The target is a DUF3291 domain-containing protein from Alphaproteobacteria.

Target sequence: MTASYIAELNVARLKYDIDDPQVAGFVNNLDRVNAAAERSEGFVWRLKEQAGDYSVVVDDDPRIIPNLSVWENVESLENFVFKTIHKRIYERRAEWFGVMEKMHFVMWPVEIGHKPALEEAWDRLSYLNAHGSSDRAFGWDHVPTANLWRSARCETSAA

Starting minibinder: NDEEDELTDELMEKIFKDYKAFREEMRKKGKSVIFNSFVRYLRKKGIITEKQKDEAIEFINYPPF

This is the structural model for those sequences.
């Protein structure tokens, strides 16, 4: 087996334009959330946003916000997503994002040192939606050890 | 409002387990499935609520900002 890291792409569709006050809560928290990712064990790299170039390439929809990063392994990504992000973003996501019909999260293996472009990432998401999870492009259902909510449950003790 | 309409951890675990079993069954038939389609099917059959469907989809596709 060739040693590899895991890339992930998620896309979310804003309910309002990015400069609308109704999505300011999301926009104002981006730096904090990205810094939390960058501090997480197993974080490797993320695509840094560039104004104007970042989100509009995908489907010509200016409200589609892509997030692309690379992690040492799926477990590191799972810990970040469900330990750090799940509670805060989950509770407020309906304020900012619409519900998307197709899968909008995908993982795929990359060689160590590879920094995927958005075009590659979009192709993997499209492949997942067309074919379902596989070693080529997958969601959490392809990870035998995934425990989606275990990190959140580590703090179920009464205060 | 009460907690009956919300997606519980127990229900999410069951949905995810049932989906994986369904996916494996379809794989043996040469067919592919995705989680969002399975959850929409559960909603169409009345097995879960609209809120539970939306929450399950958002949970599995939760963005890692």
């Amino acid at each position: 087996m060739t040693a590899s890291y895991i890339a992930e792409l998620n896309v979310a569709r804003l309910k309002y334009d990015i400069d609308d006050p109704q999505v300011a809560g999301f926009v104002n928290n981006l730096d904090r959330v990205n810094a939390a990712a960058e501090r997480s064990e197993g974080f490797v790299w993320r695509l840094k946003e560039q104004a104007g170039d970042y989100s509009v390439v995908v489907d010509d929809d200016p409200r589609i916000i892509p997030n692309l990063s690379v992690w040492e392994n799926v477990e590191s990504l799972e810990n970040f997503v469900f330990k750090t992000i799940h509670k805060r973003i989950y509770e407020r996501r309906a304020e900012w994002f619409g519900v998307m019909e197709k899968m909008h999260f995908v993982m795929w293996p990359v060689e160590i040192g590879h920094k995927p472009a958005l075009e590659e990432a979009w192709d993997r998401l499209s492949y997942l939606n067309a074919h379902g999870s596989s070693d080529r492009a997958f969601g959490w259902d392809h990870v035998p050890t995934a425990n989606l909510w275990r990190s959140a449950r580590c703090e179920t003790s009464a205060a | 409002n009460d907690e009956e309409d919300e997606l519980t951890d127990e229900l999410m675990e069951k949905i995810f387990k049932d989906y994986k079993a369904f996916r494996e069954e379809m794989r043996k038939k040469g067919k592919s499935v995705i989680f969002n389609s399975f959850v929409r099917y559960l909603r169409k059959k009345g097995i879960i609520t609209e809120k539970q469907k939306d929450e399950a989809i958002e949970f599995i596709n939760y963005p890692p900002f």

All structures and binding effects described here are computed predictions, not experimental measurements.

The first variant makes the replacement P64Y in the binder's C-terminal loop, where the proline rests against the target's L77, F80 and V81. Predicted binding is far weaker than for the starting design, which remains the incumbent. The tyrosine keeps F80 but leaves L77 and V81, reaching toward target residues such as A37, N67 and W71 and hydrogen bonding to N34. The large ring probably cannot sit in the hydrophobic spot that holds proline, and its new contacts do not seem to compensate.

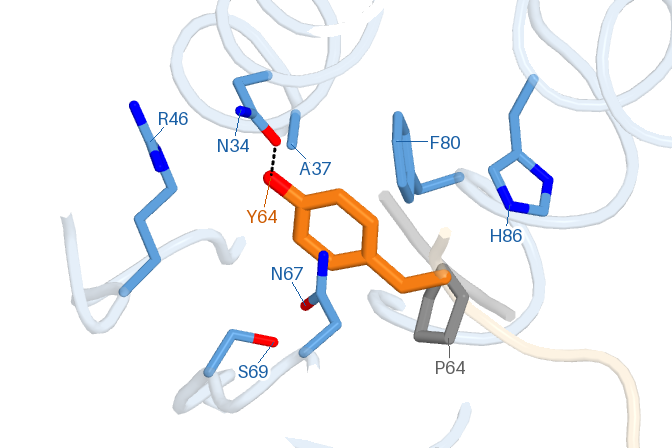
P64Y, with the old side chain in gray, the new one in orange and target residues, including N34, N67 and F80, in blue. The close-ups each come from a single predicted structure, whose polar contacts are dashed; some don't hold up in repeat predictions, and the text doesn't count them.

Y19K changes a tyrosine in the binder's first helix that lies against the target's D141 and hydrogen bonds to it. This variant underperforms badly in silico, and cannot be placed on the target with confidence. Lysine might seem a natural partner for aspartate, but a flexible charged chain is apparently no substitute for a rigid ring with a well-positioned hydroxyl.

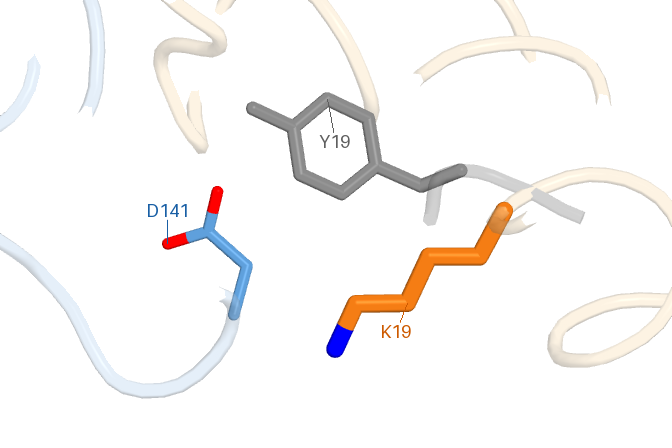
Y19K beside the target's D141, with the variant laid onto the earlier design's pose.

P64M and F65L together alter the binder's tip, where P64 meets the target's L77, F80 and V81, and F65 meets F26, V33 and F97. The pair is expected to reduce affinity. Methionine keeps L77 and F80 but loses V81, while leucine keeps F97 and picks up A12 but loses F26 and V33. A poorer hydrophobic fit is plausible, though the cost cannot be assigned to either replacement.

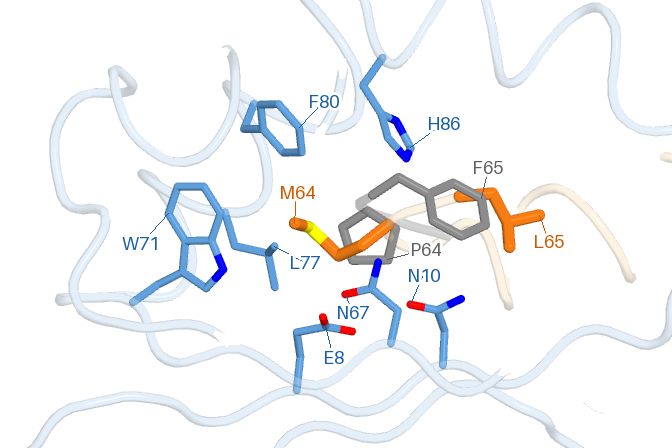
P64M and F65L among target residues including N10, L77, F80 and H86.

In the binder's third helix, I60V shortens an isoleucine that leans on the target's W140. The result is expected to be a weaker binder. Valine touches D141 and forms a backbone hydrogen bond with W140, but no longer nestles against that tryptophan, and the binder's neighboring F59 loses the target's H86 and L148. Even one carbon less may loosen this nonpolar patch.

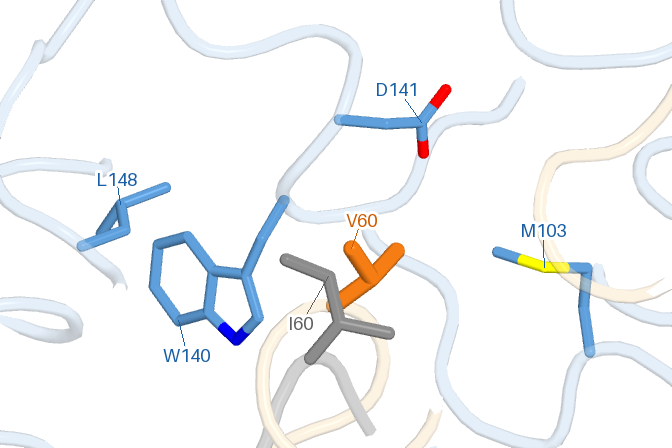
I60V near the target's M103, W140, D141 and L148.

R23N replaces a first-helix arginine that forms a salt bridge with the target's D141. Predicted binding is weaker. The short, neutral asparagine makes no lasting contact with the target, and the binder's Y19 also loses its hydrogen bond to D141. Arginine likely supplies both the reach and the charge for this aspartate, and may help keep the tyrosine aligned.

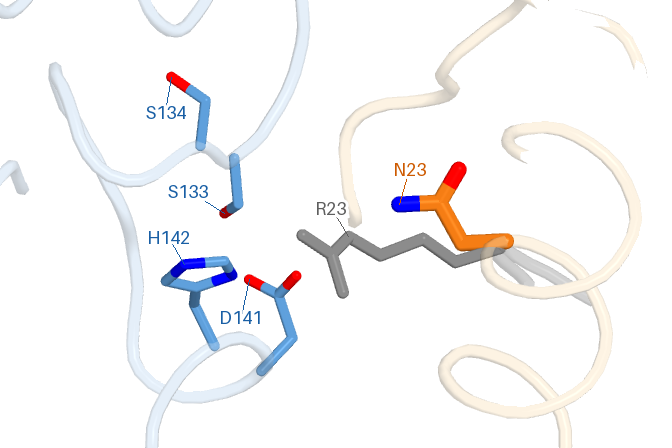
R23N with the target's S133, S134, D141 and H142.

The next variant combines F35Y, in the binder's second helix, with N61H, in its third. Both original residues touch the target's M103, and N61 also lies against H104 and F105 and hydrogen bonds to their backbone. The variant is expected to be a much weaker binder, and no reliable bound arrangement emerges. Histidine may be unable to reproduce the amide's hydrogen bonds, or the added hydroxyl may be unwelcome beside methionine; the two effects cannot be separated.

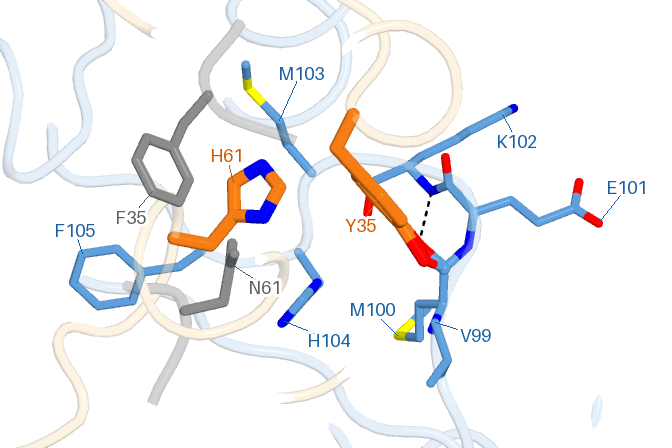
F35Y and N61H along the target's V99 to F105 stretch.

E6Y and P63G change opposite ends of the binder. E6 has no persistent target contact, while P63 touches the target's N10. This variant outperforms the incumbent in silico and takes its place, so both replacements carry forward. Y6 also stays clear of the target, but the backbone of G63 hydrogen bonds to the target's Y90. On either side, the binder's Y62 and F65 gain backbone hydrogen bonds to W140 and R93, respectively. Glycine's flexibility may let the tail settle better, although neither replacement is tested alone.

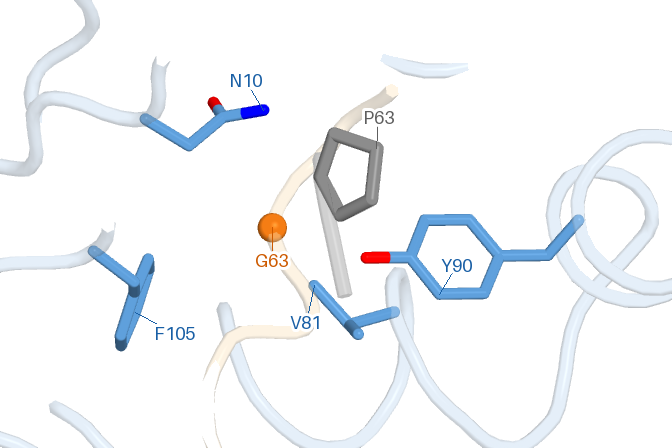
P63G with the target's N10, V81, Y90 and F105.

N36P falls near the start of the binder's second helix, where the asparagine touches the target's E101, K102 and M103 and hydrogen bonds to the backbone of E101 and K102. The replacement is expected to enhance affinity, and joins the incumbent. Proline gives up those hydrogen bonds but stays against K102 and M103, while the binder's I34 gains K102 and its I60 gains M103. Proline is often comfortable in a helix's first turn, and here it may steady the backbone while offering a compact nonpolar surface.

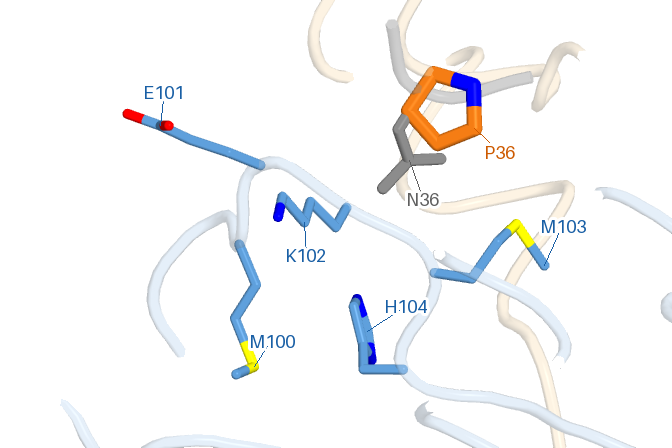
N36P beside the target's M100 to H104 stretch.

I60M is then paired with P64F. In the incumbent, I60 touches the target's M103, and P64 sits against E8, L77, F80 and V81. The combination underperforms in silico. Methionine shifts to W140 and D141, and phenylalanine keeps F80 but otherwise moves toward N34, A37, N67 and S69. The binder's R23 also loses some of its hold on D141. The displaced ring recalls P64Y, though either replacement could be responsible.

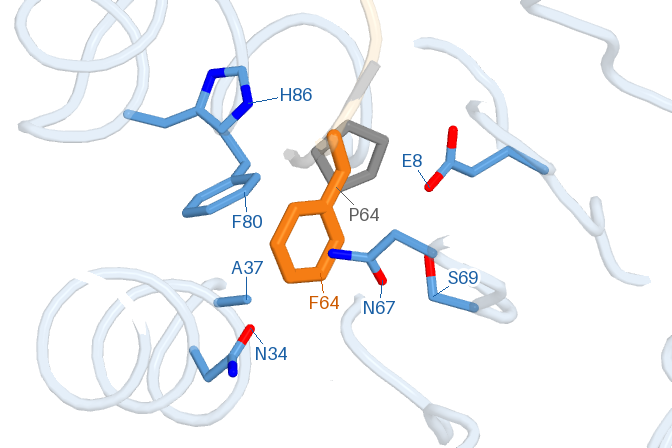
P64F with target residues including N34, A37, N67 and F80.

P64F on its own replaces the same proline, with its contacts to the target's E8, L77, F80 and V81. Predicted binding is weaker, so this replacement is unfavorable even without I60M. The ring again leaves L77 and V81, and the binder's F65 loses both its contact with L30 and its backbone hydrogen bond to R93. A bulky residue here seems to pull the binder's tip out of position.

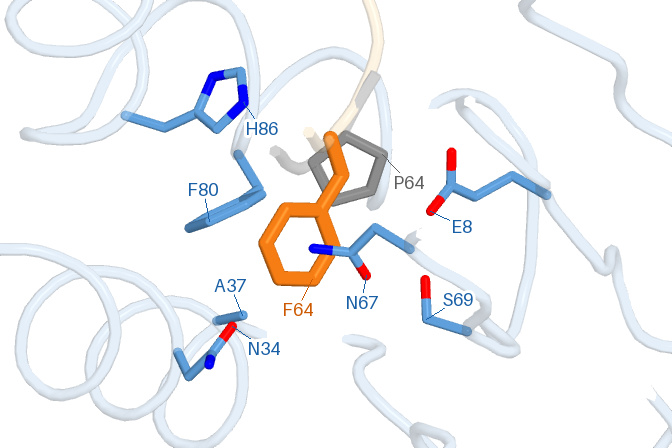
P64F with the target's E8, N67, S69, F80 and H86.

E58D shortens a glutamate in the binder's third helix that forms a salt bridge with the target's R93. This is expected to reduce affinity. Aspartate preserves the bridge, but the binder's F65 loses L30 and its hydrogen bond to R93, and its S32 loses a hydrogen bond to the backbone of H131. Maintaining the bridge with a shorter chain may shift the binder, and aspartate is also less suited to helices.

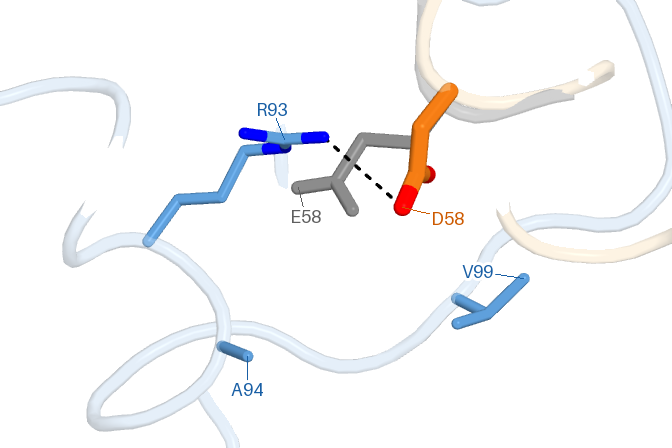
E58D near the target's R93, A94 and V99.

L7Y lies in the binder's N-terminal loop, where the leucine's backbone hydrogen bonds to the target's R153. Predicted binding is much weaker. The tyrosine only grazes S151, the R153 bond is gone, and the binder's Y19 and R23 lose hydrogen bonds to D141. The first helix may have shifted, but the local contacts do not explain so large an effect.

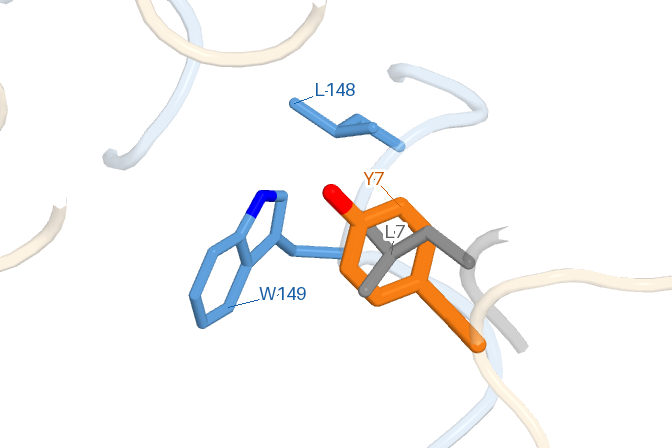
L7Y near the target's L148 and W149, with the old binder laid onto the new pose.

Another variant combines E13Q with P64F. The binder's E13, in the first helix, rests on the target's W149 and forms a salt bridge with R150, while P64 contacts E8, L77, F80 and V81. Together they make what is expected to be a weaker binder. Glutamine trades the glutamate's contacts for a hydrogen bond to the backbone of A146, and phenylalanine again abandons L77 and V81. Since P64F alone already underperforms, this says little about E13Q.

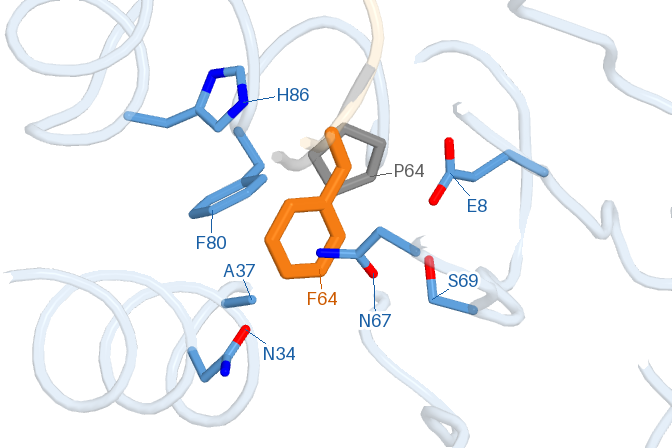
P64F with the target's N34, A37, S69, F80 and H86.

P36F replaces the binder proline that lies against the target's K102 and M103. The variant underperforms by a wide margin in silico, leaving its position on the target uncertain. Both asparagine and proline can be accommodated here, so phenylalanine is probably too bulky for such a close approach to the target's loop.

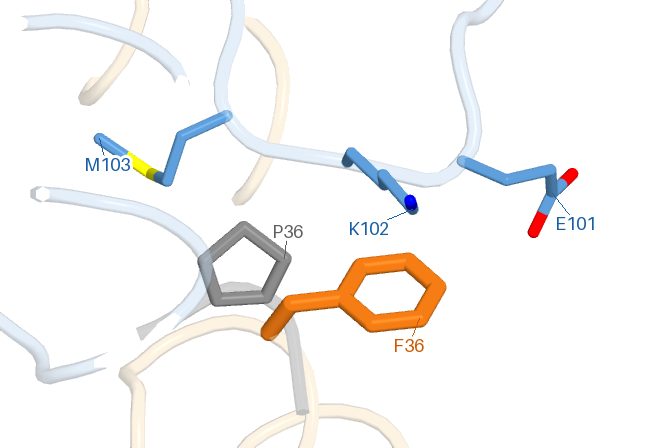
P36F beside the target's E101, K102 and M103.

K20L and V39A alter the binder's first and second helices. K20 only brushes the target's D141 and V143, and V39 makes no sustained target contact. Predicted binding is stronger, and this variant becomes the incumbent. L20 merely skims D141 and A39 stays off the target, while the binder's M12 and I34 lose W149 and K102, respectively. The contacts do not explain the gain. Leucine and alanine both favor helices and may stabilize the binder itself, but neither can be credited individually.

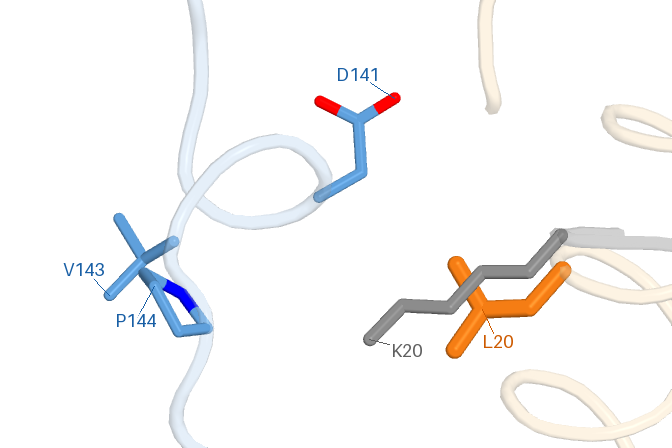
K20L near the target's D141, V143 and P144.

E13R reverses the charge of a binder residue that rests against the target's W149. Predicted binding is essentially unchanged, and the incumbent keeps its glutamate. Arginine touches W149 too, while the binder's F16 gains L148 and its L7 loses the hydrogen bond to R153. Contact with the tryptophan may matter more here than the sign of the charge.

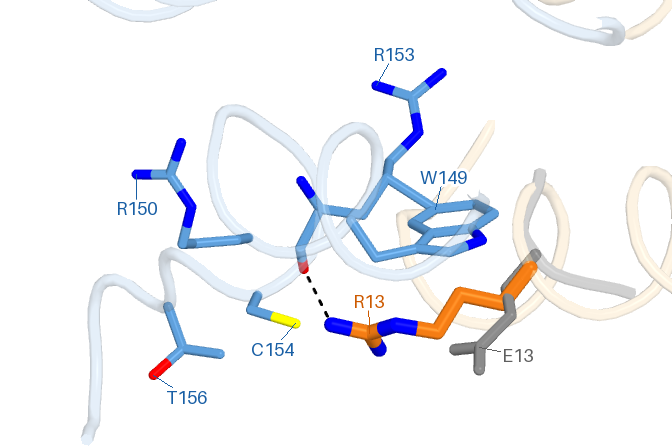
E13R with target residues including W149, R150 and R153.

The best design overall carries E6Y, K20L, N36P, V39A and P63G. It far outperforms the starting design in silico, and its interface is predicted with confidence.

Final minibinder: NDEEDYLTDELMEKIFKDYLAFREEMRKKGKSVIFPSFARYLRKKGIITEKQKDEAIEFINYGPF

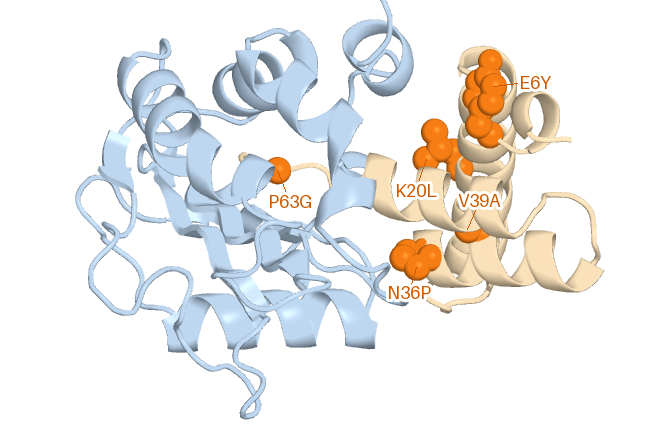
The whole final complex, with the target in pale blue, the binder in pale orange and side chains that differ from the start as orange spheres.

For this target, the predictions favor a binder whose tail lies against hydrophobic surface. That means a compact proline at binder position 64 for the target's L77, F80 and V81, with aromatic neighbors: Y62 against F82 and Y90, and F65 against F26 and L30. Glycine at 63 appears to suit this arrangement, though it arrived together with E6Y.

Around the target's D141, the predictions favor the binder's Y19 for its ring and hydroxyl, and R23 for its length and charge. The target's R93 is better served by glutamate than aspartate at binder position 58. Along the target's K102 to F105, the preferred binder residues are proline at 36, isoleucine at 60 and, on less direct evidence, asparagine at 61 for its hydrogen bonds to the target's backbone. The binder's F16 and F59 cover the target's W149, where binder position 13 accepts a long side chain of either charge.

The predictions argue against aromatic rings at binder positions 7, 36 and 64, against shortening 23, 58 or 60, and against lysine at 19. Reaching more of the target with a bigger side chain is not expected to help when it dislodges contacts that already fit.